# Substitutions in a minibinder against a thioredoxin-dependent peroxiredoxin

The surface covered by the binder combined a stretch of helix bearing small, uncharged side chains, neighboring loops rich in lysine and arginine, and an adjacent leucine and tyrosine. It belonged to a thioredoxin-dependent peroxiredoxin from Pseudomonadota, an enzyme that reduces peroxides.

Target sequence: MTQLPNFLVTTVEADTSRHTTAQPQFIQRQINLQDYAKQSDKGLIVYFYPKDNSSGCSVQAQDFSQHLTQLQQLGYQVIGVSRDSVKSHEKFITNKQITFPLVSDTDEQLCQYFGIIAEKKLYGKVSLGVVRSTLIFDNTGKLVYEMRNVRAKGHMDKLLAVLPTL

Starting minibinder, 85 residues: SDIYNEENDLLVLYLWELVDRKEYERAGDELVRHVKRKGYTPDEILELIYDLLEEREDEEADRVLDAIIKRMREEGEYDEVIRRL

Predicted structure:
């Protein structure tokens, strides 16, 4: 039985509480994902993606941003995860107007915990990379559904189809 | 590098549709035509190729790359890119 980990993760999100700003503002936190899941009505959607600003990751972030209210009405909060730095995340949030938190997993602690790193070959040359995946946890932090090795295009439709059955 | 922009995002999405239909030679042709038109450096070309290949299974990534290299060889201008692949 897979649970959200007890270790802290670093998140970055847009700070939209400012009265006026000439520049974007961000909130950086150290959070426990189990505690974060408890704040949801039904659960937490954690999606893993390879790299800020790439074409697939941009599609996926835009899809989650566009459907965030709908997902929250279904009882789910959303958090994204990649190995990129906090500064990279700040640019990505600004570029794509992302309204949910992103985990900066630079030491791969979260990715390794869920086994999200896999071998990829190109002309026989092996590298390790993040496998695009979405893991769904209930509000007690228990894994209830997983979608591994997904494509960004069409993923939101599949996610929306499965959530009501959980 | 500035290859992460809306024009290239749309190109990659289009090329993914070609790859999904197994139109590998056409995908390679369109990619090479694009990078030639933009005058991208070898680093920028490689970065865009890796973006295109991100979601592909290993065997399909090799087929897409074969098509790109075939077209690059026909152009005769991309030896550094081919060598680094």
């Amino acid at each position: 039985m897979t649970q959200l980990p007890n270790f802290l993760v670093t998140t970055v999100e847009a700070d939209t509480s400012r009265h006026t700003t000439a520049q974007p503002q961000f909130i950086q936190r150290q959070i426990n994902l189990q505690d974060y899941a408890k704040q949801s009505d039904k659960g937490l959607i954690v999606y893993f993606y390879p790299k800020d600003n790439s074409s697939g990751c941009s599609v996926q972030a835009q899809d989650f941003s566009q459907h965030l209210t709908q997902l929250q009405q279904l009882g789910y909060q959303v958090i994204g995860v990649s190995r990129d730095s906090v500064k990279s995340h700040e640019k990505f949030i600004t570029n794509k107007q992302i309204t949910f938190p992103l985990v900066s997993d630079t030491d791969e602690q979260l990715c390794q915990y869920f086994g999200i790193i896999a071998e990829k070959k190109l002309y026989g040359k092996v590298s390790l990379g993040v496998v695009r995946s979405t893991l769904i946890f209930d509000n007690t932090g228990k894994l209830v559904y997983e979608m591994r090795n997904v494509r960004a295009k069409g993923h939101m439709d599949k996610l929306l189809a499965v959530l009501p059955t959980l | 590098s500035d290859i992460y922009n809306e024009e290239n995002d749309l190109l990659v999405l289009y090329l993914w549709e070609l790859v999904d239909r197994k139109e590998y030679e056409r995908a390679g042709d369109e990619l090479v035509r694009h990078v030639k038109r933009k005058g991208y450096t070898p680093d920028e070309i490689l970065e865009l190729i890796y973006d295109l290949l991100e979601e592909r299974e290993d065997e399909e990534a090799d087929r897409v790359l074969d098509a790109i290299i075939k077209r690059m060889r026909e152009e005769g201008e991309y030896d550094e890119v081919i060598r680094r692949l």

All structures and binding effects here were predicted by a model, so experiments might show otherwise.

At the start, binder helix 1 lay against target Ser55, Gly56 and Val59. Acidic residues in helix 3 and the following loop faced the target's basic loops, while helix 4 met target Lys121, Leu122 and Tyr123. Each variant was made from the running best and compared with it, and only substitutions that ranked higher were carried forward.

## Ala61 to Val

Changing Ala61 to Val in binder helix 4 greatly reduced predicted binding. Alanine had only grazed target Leu122, whereas valine pressed against both Leu122 and Tyr123. Hydrogen bonds from binder Glu54 to target Lys120 and from binder Asp58 to target Lys121 disappeared, suggesting that the extra bulk disturbed the fit nearby.

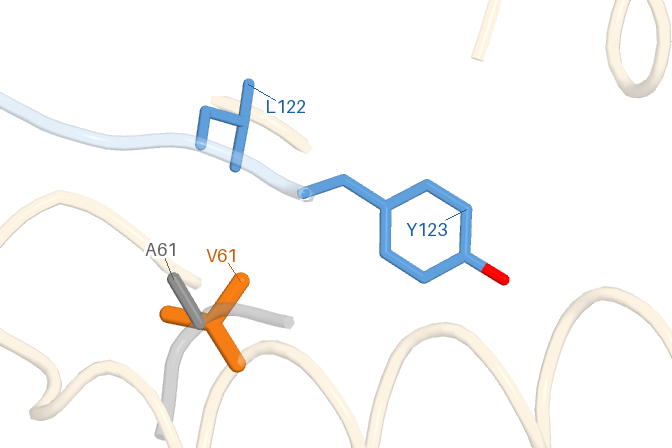
Ala61 to Val beside target Leu122 and Tyr123, with the old side chain in gray, the new one in orange and target residues in blue. Throughout, dashed lines are the polar contacts of just the one model drawn; the text counts only contacts that most of the models share.

## Asp62 to Gly

The Asp62 to Gly variant, also in helix 4, ranked far lower than the running best. Aspartate had rested against target Tyr123 and hydrogen-bonded to its backbone. Glycine made no lasting contact, and binder Asp66 lost its backbone hydrogen bond to the same tyrosine. These polar links may have held the helix against the target loop.

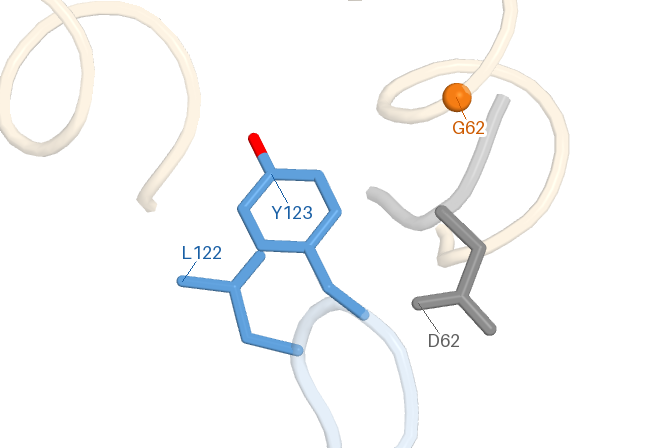
Asp62 to Gly, with target Leu122 and Tyr123.

## Asp58 to Ile

With Asp58 to Ile, at the start of helix 4, the design was much less likely to bind, by the model. Isoleucine still touched target Lys121 but could not replace the aspartate's hydrogen bond to its backbone. Binder helix 1 also lost contacts with target Ser55 and Val59, so the penalty may have reflected a wider disturbance than that local bond.

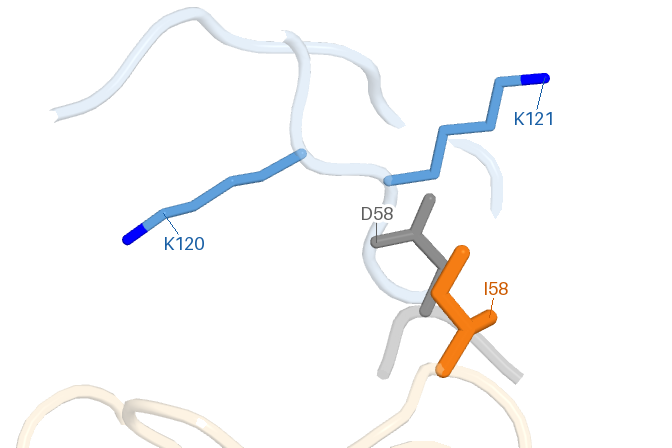
Asp58 to Ile, with target Lys120 and Lys121.

## Asp62 to Tyr

Predicted affinity was far lower for Asp62 to Tyr. The ring lay against target Leu122 and Tyr123, but the hydrogen bond to the Tyr123 backbone was gone, as were neighboring bonds to target Lys120 and Lys121. Since both glycine and tyrosine fared poorly, aspartate's hydrogen bonding probably mattered more here than contact area.

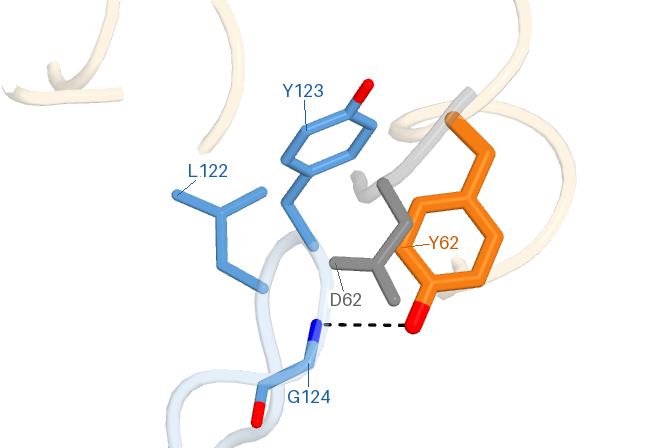
Asp62 to Tyr, with target Leu122, Tyr123 and Gly124.

## Asp9 to Phe

Asp9 to Phe, in binder helix 1, improved predicted binding and became the running best. Aspartate had formed a hydrogen bond with target Ser55 and a salt bridge with target Lys96. Phenylalanine instead spread across Ser55, Ser58, Val59 and Gln62 of the target helix. Covering this uncharged patch apparently outweighed the lost polar contacts, which included the bond from binder Asp58 to target Lys121.

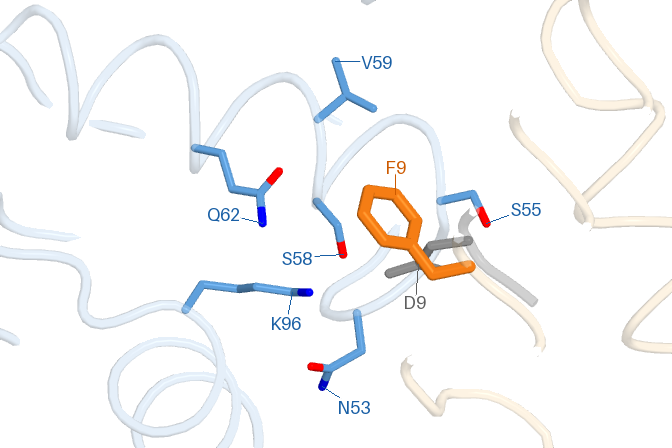
Asp9 to Phe, with target residues including Ser55, Ser58, Val59, Gln62 and Lys96.

## Tyr50 to Leu

Tyr50 to Leu, in helix 3, left predicted binding essentially unchanged. Tyrosine had leaned on target Leu122, which the shorter leucine scarcely reached, and binder Glu17 regained a salt bridge with target Lys153. Either the ring contributed little or the changes offset each other.

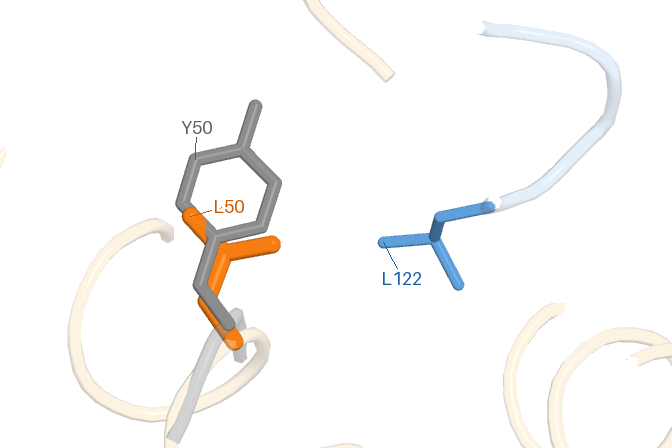
Tyr50 to Leu beside target Leu122.

## Asp66 to Val

The helix 4 substitution Asp66 to Val scored about level with the running best. Aspartate's hydrogen bonds to target Tyr123 were lost, and valine found no stable partner. Binder Tyr50 gained contact with that tyrosine, which may have compensated.

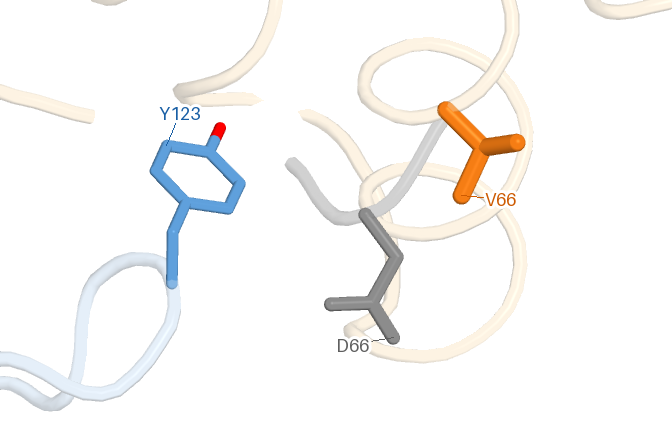
Asp66 to Val beside target Tyr123.

## Glu55 to Phe

Glu55 to Phe, in the loop after helix 3, ranked lower. Glutamate had paired with target Arg132, touched Arg151 and hydrogen-bonded to the Ala152 backbone. Phenylalanine lay instead against target Ser55, Gly56 and Val59. A large ring in that location seemed a poor exchange for the polar contacts.

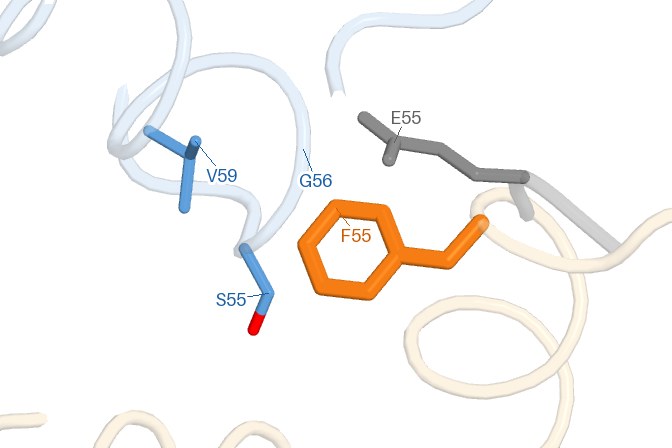
Glu55 to Phe, with the old binder laid onto the new pose, beside target Ser55, Gly56 and Val59.

## Leu53 to Asp

By the model, Leu53 to Asp in helix 3 was about as likely to bind as the running best. A nonpolar contact with target Leu122 gave way to contact and a hydrogen bond with target Tyr123. Tyrosine can accommodate both polar and nonpolar neighbors, which may explain the even trade.

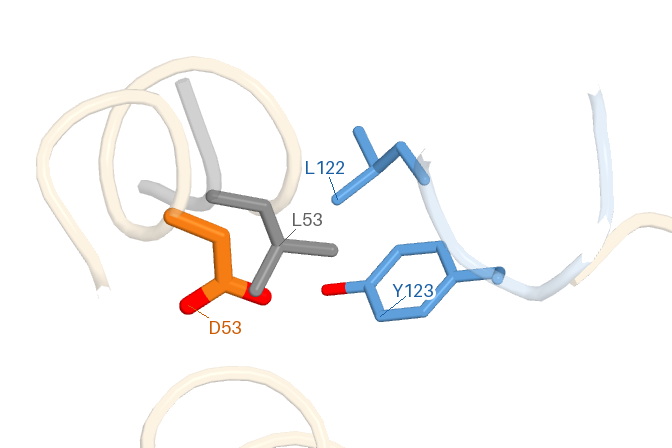
Leu53 to Asp, with target Leu122 and Tyr123.

## Glu55 to Leu

The Glu55 to Leu variant scored below the running best. Leucine touched target Gly56 and Ala152, but its side chain could form neither the salt bridge to Arg132 nor the hydrogen bond to Ala152. As with phenylalanine, a new salt bridge from binder Asp58 to target Arg151 apparently did not make up the difference.

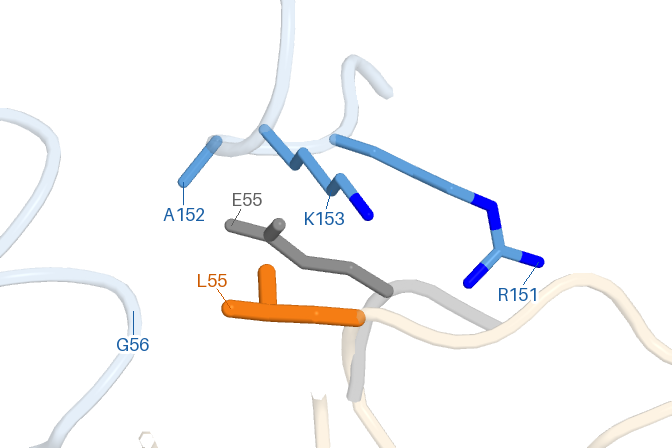
Glu55 to Leu, with the old binder laid onto the new pose, beside target Gly56, Arg151, Ala152 and Lys153.

## Glu55 to Ile

Predicted affinity stayed about the same with Glu55 to Ile. Isoleucine also gave up the glutamate's polar contacts and touched target Ser55 instead, so losing the charge did not always carry a net cost. New contacts from binder Tyr50 to target Lys125 and binder Glu54 to target Leu122 may have helped, but the contacts did not clearly explain the difference from leucine.

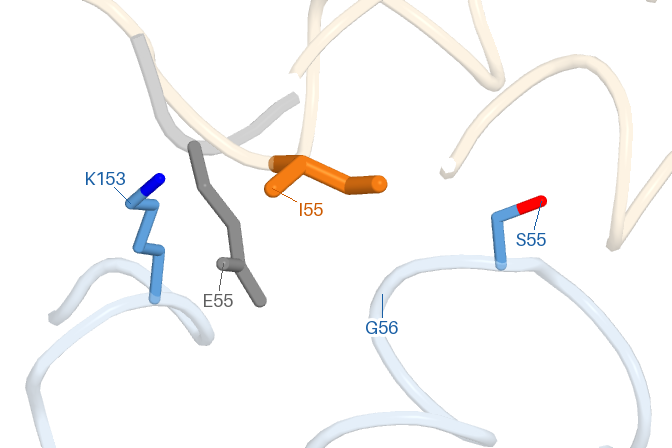
Glu55 to Ile, with the old binder laid onto the new pose, beside target Ser55, Gly56 and Lys153.

## Asp20 to Tyr

Asp20 to Tyr, in helix 1, sharply reduced predicted binding. Aspartate had formed a salt bridge with target Arg151, while tyrosine only brushed target Lys153, and the binder shifted on the target. The negative charge may have helped to position the binder against this basic loop.

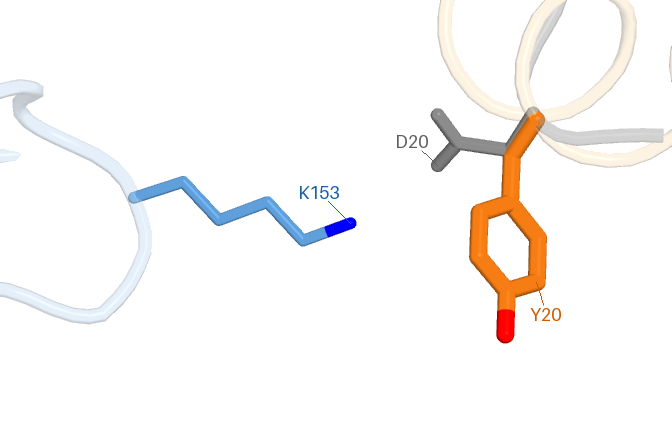
Asp20 to Tyr, with the old binder laid onto the new pose, beside target Lys153.

## Glu6 to Leu

Changing Glu6 to Leu in helix 1 made no appreciable difference to the ranking. Glutamate had been in marginal contact with target Lys96, and leucine had no persistent partner, as might be expected at the edge of an interface.

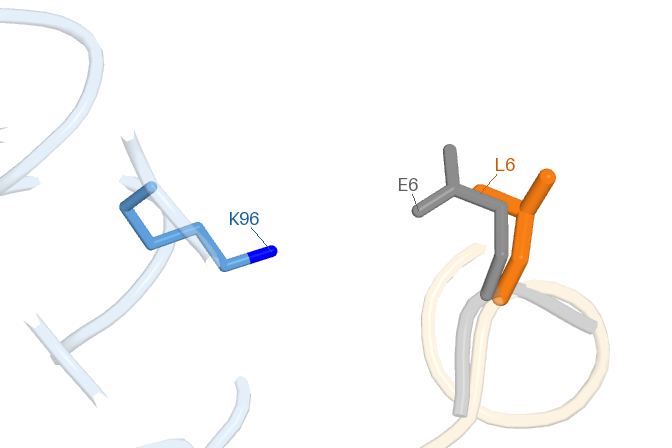
Glu6 to Leu beside target Lys96.

## Leu65 to Gly

Leu65 to Gly, in helix 4, scored above the running best and was carried forward with Phe9. Leucine had sat against target Leu122 and Tyr123, whereas glycine hardly met Tyr123. Elsewhere, binder Glu54 gained a salt bridge to target Lys120, and binder Leu85 reached target Tyr123. Glycine usually destabilizes a helix, but removing bulk here may have let the target loop settle more comfortably.

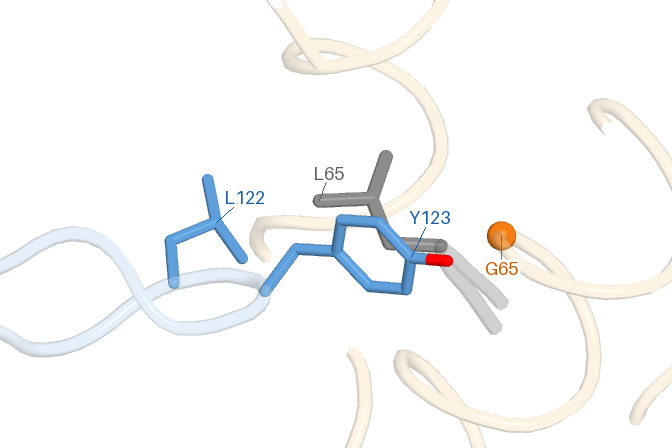
Leu65 to Gly, with target Leu122 and Tyr123.

## Phe9 to Asp

Returning Phe9 to Asp made the design far less likely to bind, by the model. Aspartate recovered its salt bridge with target Lys96 but gave up the ring's contacts with Ser55, Ser58, Val59 and Gln62. This supported the inference that covering the target helix was worth more than the charge pair, and Phe9 stayed.

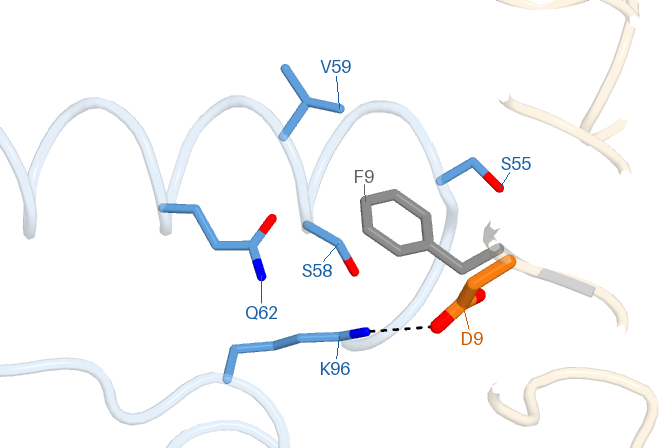
Phe9 to Asp, with target Ser55, Ser58, Val59, Gln62 and Lys96.

## Tyr4 to Phe

Tyr4 to Phe, in the binder's N-terminal loop, ranked alongside the running best. Both rings rested on target Lys51, Asn53 and Ser54, so the hydroxyl appeared dispensable.

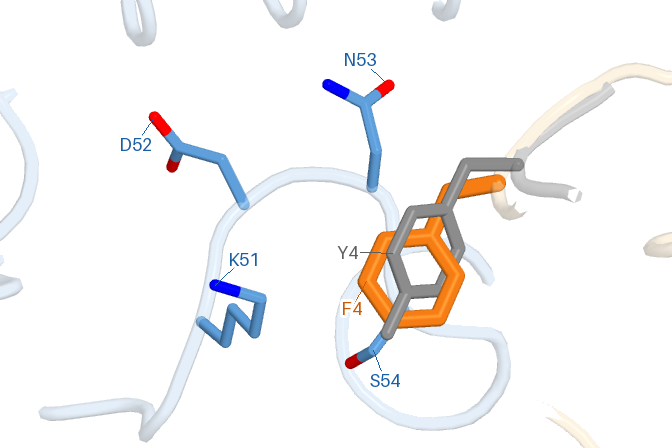
Tyr4 to Phe, with target Lys51, Asp52, Asn53 and Ser54.

## Glu55 to Asp

Predicted affinity was higher with Glu55 to Asp, and the substitution was kept. Aspartate preserved the salt bridge to target Arg132 and the hydrogen bond to the Ala152 backbone, and it also bonded to the Lys153 backbone. Binder Glu57 gained contact with target Arg151, although binder Glu54 lost its salt bridge to target Lys120. The shorter side chain probably placed the same charge more snugly against the target loop.

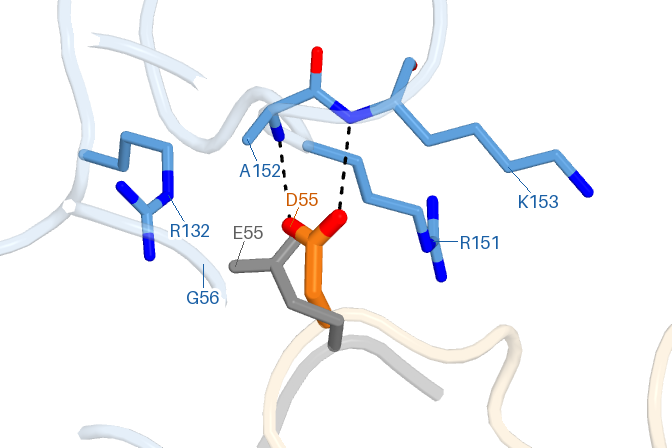
Glu55 to Asp, with target Gly56, Arg132, Arg151, Ala152 and Lys153.

## Asp9 to Phe, Leu65 to Gly and Glu55 to Asp together

The best design overall carried these three substitutions. It ranked far higher than the start, and its interface was predicted with confidence.

Final sequence: SDIYNEENFLLVLYLWELVDRKEYERAGDELVRHVKRKGYTPDEILELIYDLLEDREDEEADRVGDAIIKRMREEGEYDEVIRRL

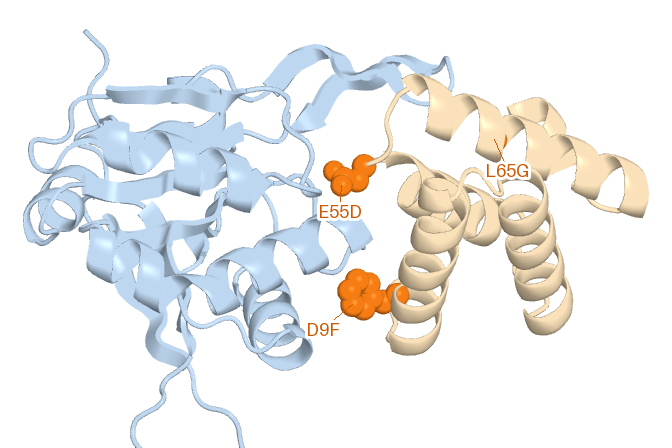
The whole final complex, with the target in pale blue, the binder in pale orange and the side chains that differ from the start as orange spheres.

## What the predictions favored for this target

Against the target helix around Ser55 and Val59, the predictions favored phenylalanine over aspartate at binder position 9. Binder Val12, Trp16 and Asp51 also met target Ser55 in the final design, though they were never varied. Facing target Arg132 and the loop from Arg151 to Lys153, short acidic side chains did best, with aspartate at binder positions 20 and 55.

Near target Leu122 and Tyr123, the model preferred small residues at binder positions 61 and 65. It also preferred aspartate at 58 and 62, although these were tested only in the starting design and were not among the final contacts. Binder positions 4, 6, 50, 53 and 66 each tolerated the one substitution tried.

The predictions argued against adding bulk at binder position 61, placing phenylalanine or leucine at 55, putting glycine at 62, and trading the aspartates at 20, 58 or 62 for large uncharged side chains.